The binder, a nanobody, covered the substrate cleft of Sciscionella dihydrofolate reductase, a largely hydrophobic pocket with basic side chains on its rim. All structures and binding effects described here were computed rather than measured.

Target sequence: MTEIGLVAAVAENGVLGDRGGMPWKLPGDLARFKRFTLGHPIIMGRRTFESIGRPLPGRRNLVLSMGSGDPRVEWFSSLDQAVAAAGPGRAFVIGGATVYRAALPFADLVHLTRVHASPEGDTVWEPDLSAFTLAESTRYTEDEIPCTVELYRR

Starting nanobody: EVQLLESGGGLVQPGGSLRLSCAASGRTSNIYSLAWFRQAPGKERELVSEITDDGRTYYADSVKGRFTISRDNSKNTLYLQMNSLKPEDTAVYYCNALVANGYVFRNYWGQGTLVTVSS

Computed backbone of the complex, before any changes:
């Protein structure tokens, strides 16, 4: 049985931190990302993988695409196939928007950073979390862009 | 935005050593990893070595045991100690920073420094 987690940051207006530049810096965001995903398979779309440009070390990289590519990562044509290949334990979906939307109905937990800003952006995702319970919430203060780091569980 | 400046390239005989440096400046707090890539004439750019913010390292098989990656966080500087150099190590070496912010990744590249291993 694979426990599926999503790891995402969204602005108040739903904008994802995406290809048009990062409108914000989130201290601790990198440390949280590593803590969540290190040692676990990560699932991502082709576009996300291409922006990284190589496998992220310390974890299996599972990439969704209709075609294959870089032989250093594992390629799958569907989310179901990637989840099956991940095997027992926890796997994390790390983007982009299309993969988040496909995975949310099957997710067991969501690590969501809410960025308290409304930047312009082309990619929007407003997850429906009504089936989840907010288990943890931490607000960061004004020394940086304000954000709230949340954990949702089914 | 991150700026990267490499130095230390040059001409060296087979069996020799060089130490490459890369100074990182700008918005360095979200660097996931620093890395060295190289591109030999007629070949694709390849990952040589990578060090993550928490100190985990990776080496391509072709350089394992001969090259050592390190970083000095106080100076935001990445190093590559290259020992026992071979003609096949001849390439332009590029410093790379992988930045992760809001779980979106971007690569930043230096301009490269040429290493030539020849008698």
């Amino acid at each position: 049985m694979t426990e599926i987690g999503l790891v995402a940051a969204v602005a108040e207006n739903g904008v994802l931190g995406d290809r048009g530049g990062m409108p914000w810096k989130l201290p601790g965001d990198l440390a949280r990302f590593k803590r969540f995903t290190l040692g676990h398979p990560i699932i991502m779309g082709r576009r996300t993988f291409e922006s990284i440009g190589r496998p992220l070390p310390g974890r299996r990289n599972l990439v969704l695409s209709m075609g294959s590519g870089d032989p250093r990562v594992e390629w799958f044509s569907s989310l179901d196939q990637a989840v099956a290949a991940a095997g027992p334990g926890r796997a994390f979906v790390i983007g982009g928007a299309t993969v988040y939307r496909a995975a949310l109905p099957f997710a067991d937990l969501v690590h969501l950073t809410r960025v308290h800003a409304s930047p312009e952006g082309d990619t929007v995702w407003e997850p429906d979390l009504s089936a989840f319970t907010l288990a943890e919430s931490t607000r960061y203060t004004e020394d940086e862009i304000p954000c709230t780091v949340e954990l949702y569980r089914r | 935005e991150v700026q990267l400046l490499e130095s230390g390239g040059g001409l060296v005989q087979p069996g020799g050593s060089l130490r490459l440096s890369c100074a990182a400046s700008g918005r360095t707090s979200n660097i996931y990893s620093l890395a060295w890539f190289r591109q030999a004439p007629g070949k694709e750019r390849e990952l040589v070595s990578e060090i993550t913010d928490d100190g985990r390292t990776y080496y391509a098989d072709s350089v394992k045991g001969r090259f050592t990656i390190s970083r000095d966080n106080s100076k935001n500087t990445l190093y590559l100690q290259m020992n026992s150099l071979k003609p096949e190590d001849t390439a332009v070496y590029y410093c790379n920073a992988l930045v992760a912010n809001g779980y979106v990744f971007r690569n930043y590249w230096g301009q490269g420094t040429l290493v030539t291993v020849s008698s």

Numbering is sequential along each chain, not an antibody scheme. At the start, the binder's CDR3 reached into the cleft, placing Tyr103 against target Val7, Ala8, Ala9, Asp29 and Phe33. Each variant was built from, and compared with, the incumbent, the best design so far.

## Variant 1: S29A and E50Y

Binder Ser29 in CDR1 had no steady target contact, while Glu50 in CDR2 formed a salt bridge with target Arg54. Predicted affinity was far lower, and no reliable pose emerged. Losing the charge partner for Arg54 was the likelier cause, although neither edit was tested alone.

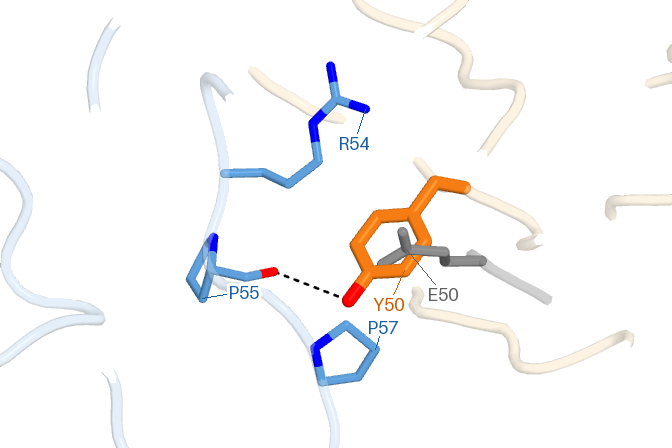
E50Y beside target Arg54, Pro55 and Pro57, with the old side chain gray, the new one orange and target residues blue. Each close-up shows one of several predicted models, with close polar atoms joined by dashes; the discussion ignores those that don't recur across predictions.

## Variant 2: F105L and R106K

In CDR3, Phe105 lay against target Phe33, Ile52 and Leu56, whereas Arg106 had no consistent partner. The calculation strongly disfavored the pair and could not place the binder confidently. Leucine may have filled this hydrophobic patch less well than the ring.

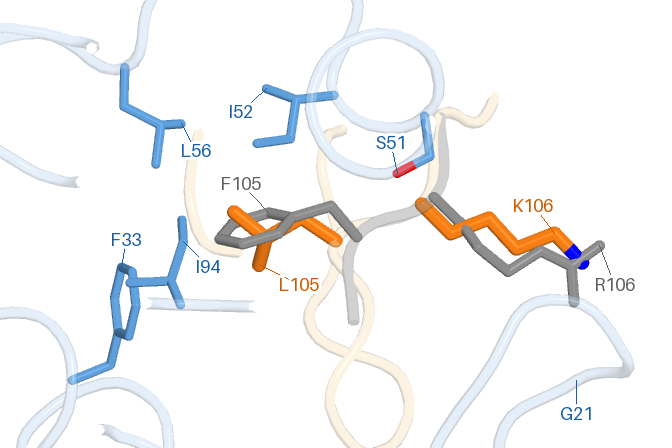
F105L and R106K, laid onto the incumbent's pose, with target Phe33, Ile52 and Leu56.

## Variant 3: Y32L and N96E

CDR1's Tyr32 touched target Leu30, Phe33, Lys34 and Leu56 and hydrogen-bonded to Arg59. CDR3's Asn96 hydrogen-bonded to target Arg54. Together the edits were computed to be highly unfavorable, leaving the pose uncertain. Disruption at either site could have been responsible.

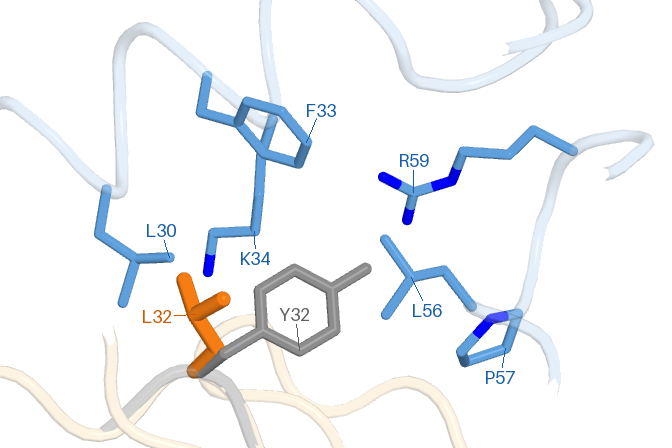
Y32L, laid onto the incumbent's pose, near target Leu30, Phe33 and Arg59.

## Variant 4: D53N

Asp53 in CDR2 made the binder's only salt bridge to target Lys34. With asparagine, predicted affinity was much lower, and no dependable pose was found. The two side chains are similar in size, which pointed to the lost charge.

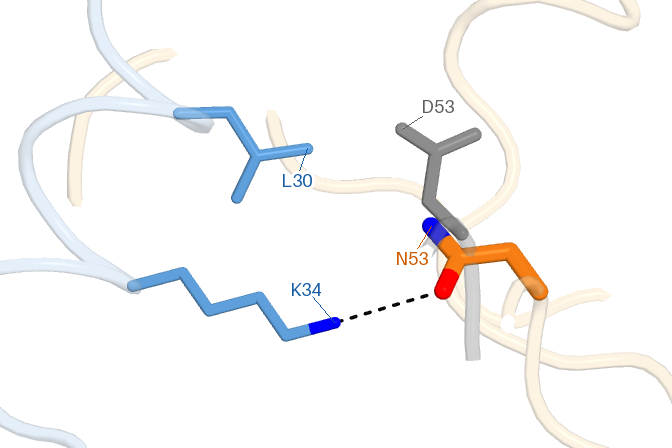
D53N beside target Leu30 and Lys34.

## Variant 5: T52E and V104I

Thr52 in CDR2 grazed target Pro57, and Val104 in CDR3 rested on target Met22. The calculation favored this variant, and both edits were carried forward.

Binder Glu52 and Asp54 each gained a salt bridge to target Lys34, while binder Ile104 only brushed target Leu16 and Gly21. Binder Asn101 shifted its contacts toward target Met22 and Trp24. The added charge pairing was a plausible explanation, but the edits were not separated.

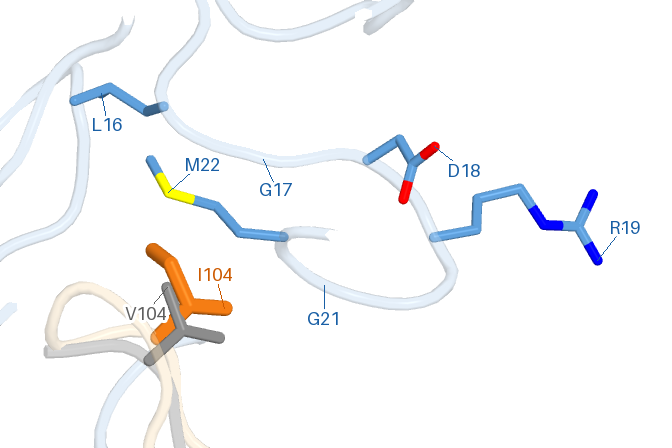
V104I near target Leu16, Gly21 and Met22.

## Variant 6: Y32V

Binder Tyr32 now contacted target Phe33, Lys34 and Leu56 and still hydrogen-bonded to Arg59. Valine was strongly disfavored by the calculation, with no confident placement. It was probably too short to cover the patch, and it had no hydroxyl to offer the arginine.

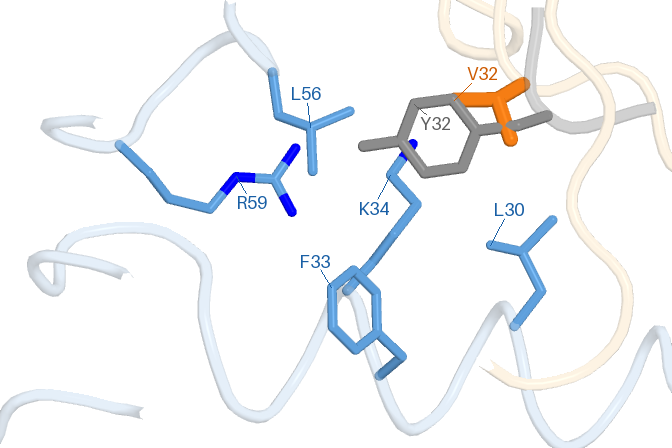
Y32V among target Phe33, Leu56 and Arg59.

## Variant 7: D54W and Y58I

In CDR2, Asp54 paired with target Lys34 and Tyr58 lay on target Pro57. Predicted affinity fell sharply. Binder Trp54 packed against target Lys34 and Leu38, and binder Ile58 kept the proline contact, but the salt bridges from positions 52 and 54 both disappeared. Nonpolar contact apparently could not replace them, though losing the tyrosine may also have mattered.

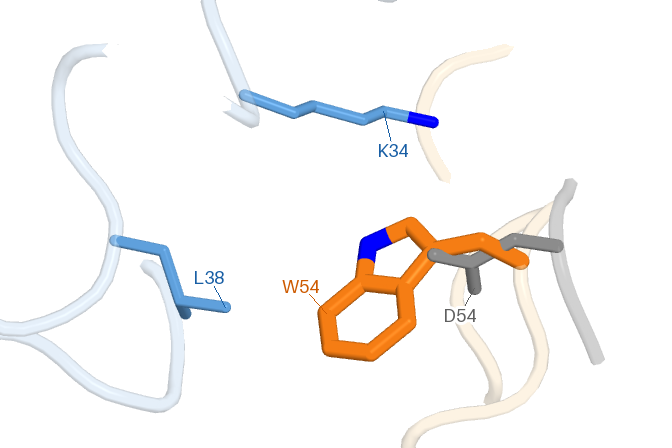
D54W beside target Lys34 and Leu38.

## Variant 8: A100L

Ala100 in CDR3 made only glancing contact with target Leu30. Predicted affinity was higher with leucine, and this variant became the incumbent. Leu100 reached target Phe33, probably filling hydrophobic space that alanine had left open. Elsewhere, binder Tyr103 exchanged a hydrogen bond to target Asp29 for one to Arg32, and binder Ser29 gained one to target Lys25.

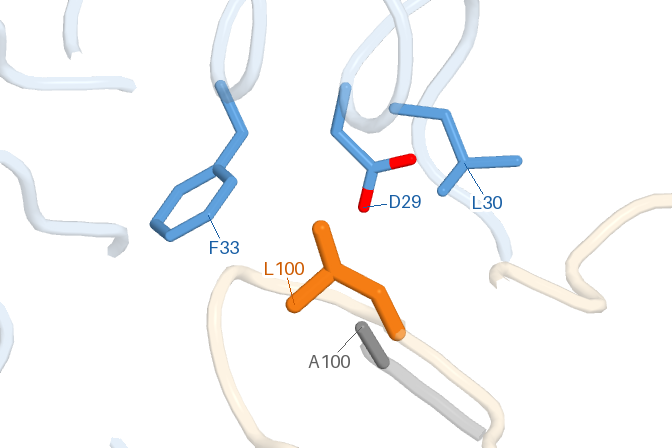
A100L near target Asp29, Leu30 and Phe33.

## Variant 9: L100D

The binder's new Leu100, seated on target Phe33, was changed to aspartate. The edit was computed to be very unfavorable and gave no reliable pose. Burying a carboxylate among hydrophobic residues, close to target Asp29, was likely costly.

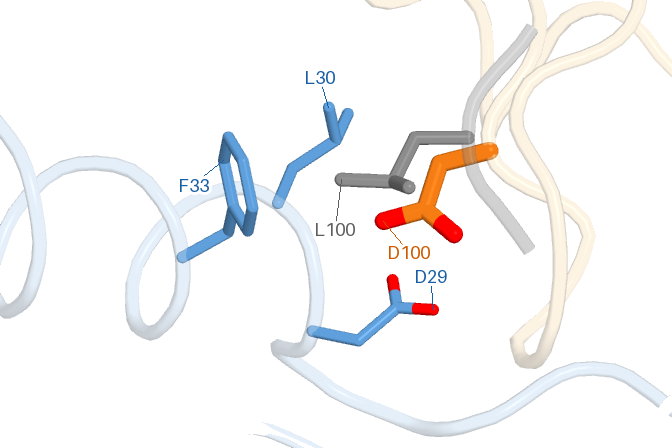
L100D, laid onto the incumbent's pose, near target Asp29, Leu30 and Phe33.

## Variant 10: D53N

In this incumbent, binder Asp53 touched target Leu30 and formed a salt bridge with Lys34. Predicted affinity was essentially unchanged, and the edit was not kept. Asn53 hydrogen-bonded to the lysine. Unlike in variant 4, binder Glu52 and Asp54 also paired with that lysine, which probably made this charge dispensable.

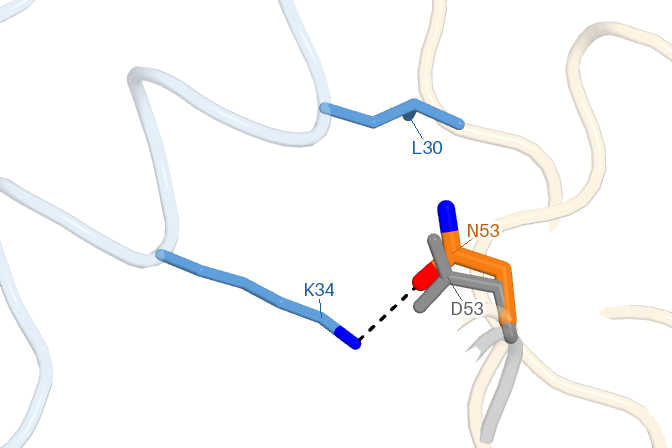
D53N with target Leu30 and Lys34.

## Variant 11: F105G

Binder Phe105 still covered target Phe33, Ile52 and Leu56. Removing its side chain made predicted affinity far lower. Gly105 formed a backbone hydrogen bond to target Ser51, but binder Tyr32 and Leu100 both lost contact with target Phe33. The ring thus seemed to support a whole hydrophobic cluster, consistent with variant 2.

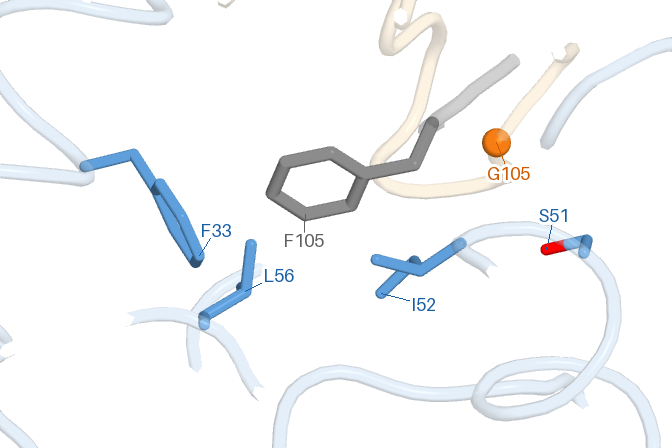
F105G among target Phe33, Ser51, Ile52 and Leu56.

## Variant 12: R56D

Arg56 in CDR2 only skimmed target Leu38. The charge reversal was computed to be favorable and was carried forward. Asp56 formed a salt bridge with target Lys34, while binder Tyr32 lost its contacts with target Lys34 and Leu56. Replacing a positive charge near the lysine with a negative one probably outweighed those losses.

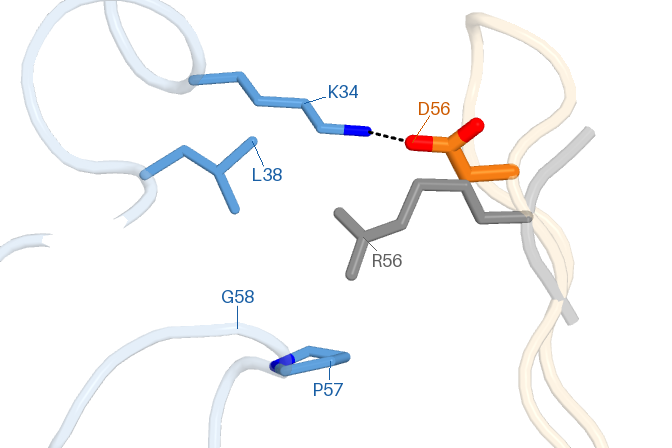
R56D near target Lys34, Leu38 and Pro57.

## Variant 13: Y58W

Binder Tyr58 rested against target Pro57. The calculation heavily disfavored tryptophan. Trp58 found no steady contact, and binder Asp56 lost its salt bridge to target Lys34, although binder Asp53 gained one. The larger ring may have fitted poorly on the proline and disturbed CDR2.

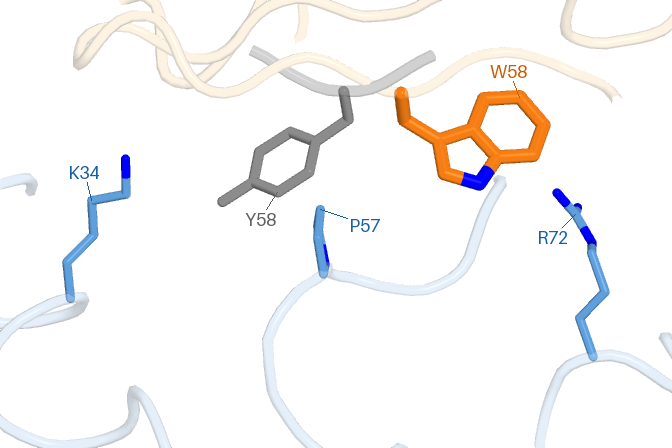
Y58W with target Lys34, Pro57 and Arg72.

## Variant 14: R27I

Arg27 in CDR1 leaned on target Pro23. Predicted affinity was lower with isoleucine, which made no lasting target contact. The shorter, branched side chain presumably could not reach this edge of the site.

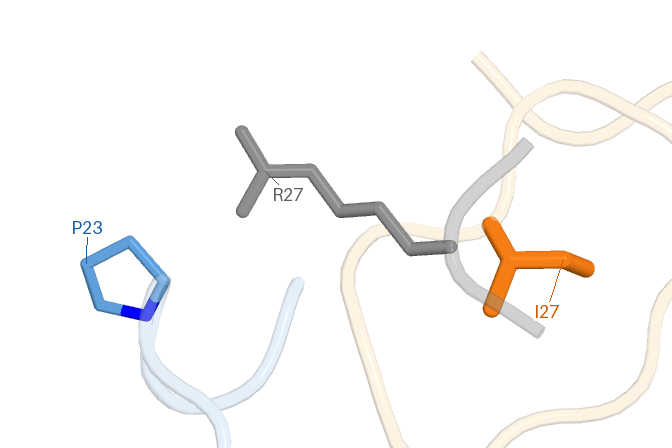
R27I near target Pro23.

## Variant 15: Y32F

Binder Tyr32 touched target Leu30 and Phe33 and hydrogen-bonded to Arg59. Removing its hydroxyl was computed to be unfavorable, though less severely than the earlier change to valine. Phe32 packed against target Leu30, Phe33, Lys34 and Leu56, but the hydrogen bond was gone, as was binder Asp56's salt bridge. Both ring and hydroxyl therefore appeared to contribute.

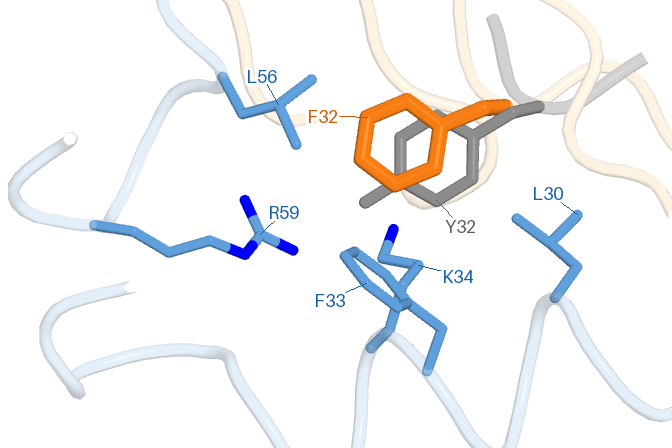
Y32F among target Leu30, Phe33, Leu56 and Arg59.

## The resulting design

Variant 12 was the best overall. It carried T52E, R56D, A100L and V104I, and its predicted affinity was far higher than that of the starting nanobody, with a confidently modelled interface.

Final nanobody: EVQLLESGGGLVQPGGSLRLSCAASGRTSNIYSLAWFRQAPGKERELVSEIEDDGDTYYADSVKGRFTISRDNSKNTLYLQMNSLKPEDTAVYYCNALVLNGYIFRNYWGQGTLVTVSS

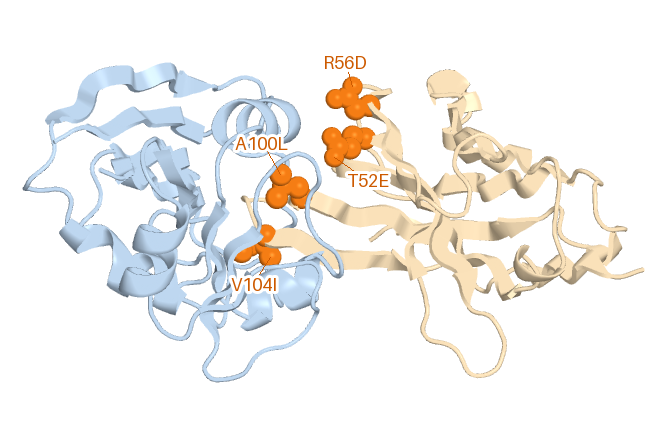
The final complex, with the target pale blue, the binder pale orange and the side chains that differ from the start as orange spheres.

## What this target wants

The predictions favored a hydrophobic cluster around target Phe33, built from phenylalanine at binder position 105, leucine at 100 and tyrosine at 32, whose hydroxyl reached target Arg59. Binder Tyr103 sat deep in the cleft but was never varied.

On the rim, they favored acidic partners for the target's basic residues. Binder Glu52, Asp54 and Asp56 surrounded target Lys34, while binder Glu50, supported by hydrogen bonds from Ser33, Asn96 and Asn107, held target Arg54. At the edges, binder Tyr58 and Arg27, resting on target Pro57 and Pro23 respectively, were preferred to the replacements tried.

The calculations argued against shrinking the rings at binder positions 32 and 105, burying an acid at 100 or enlarging the ring at 58. They also disfavored removing an acid that was a target residue's only salt-bridge partner. Neutralizing binder Asp53 was tolerated only once neighboring acids had engaged the same lysine.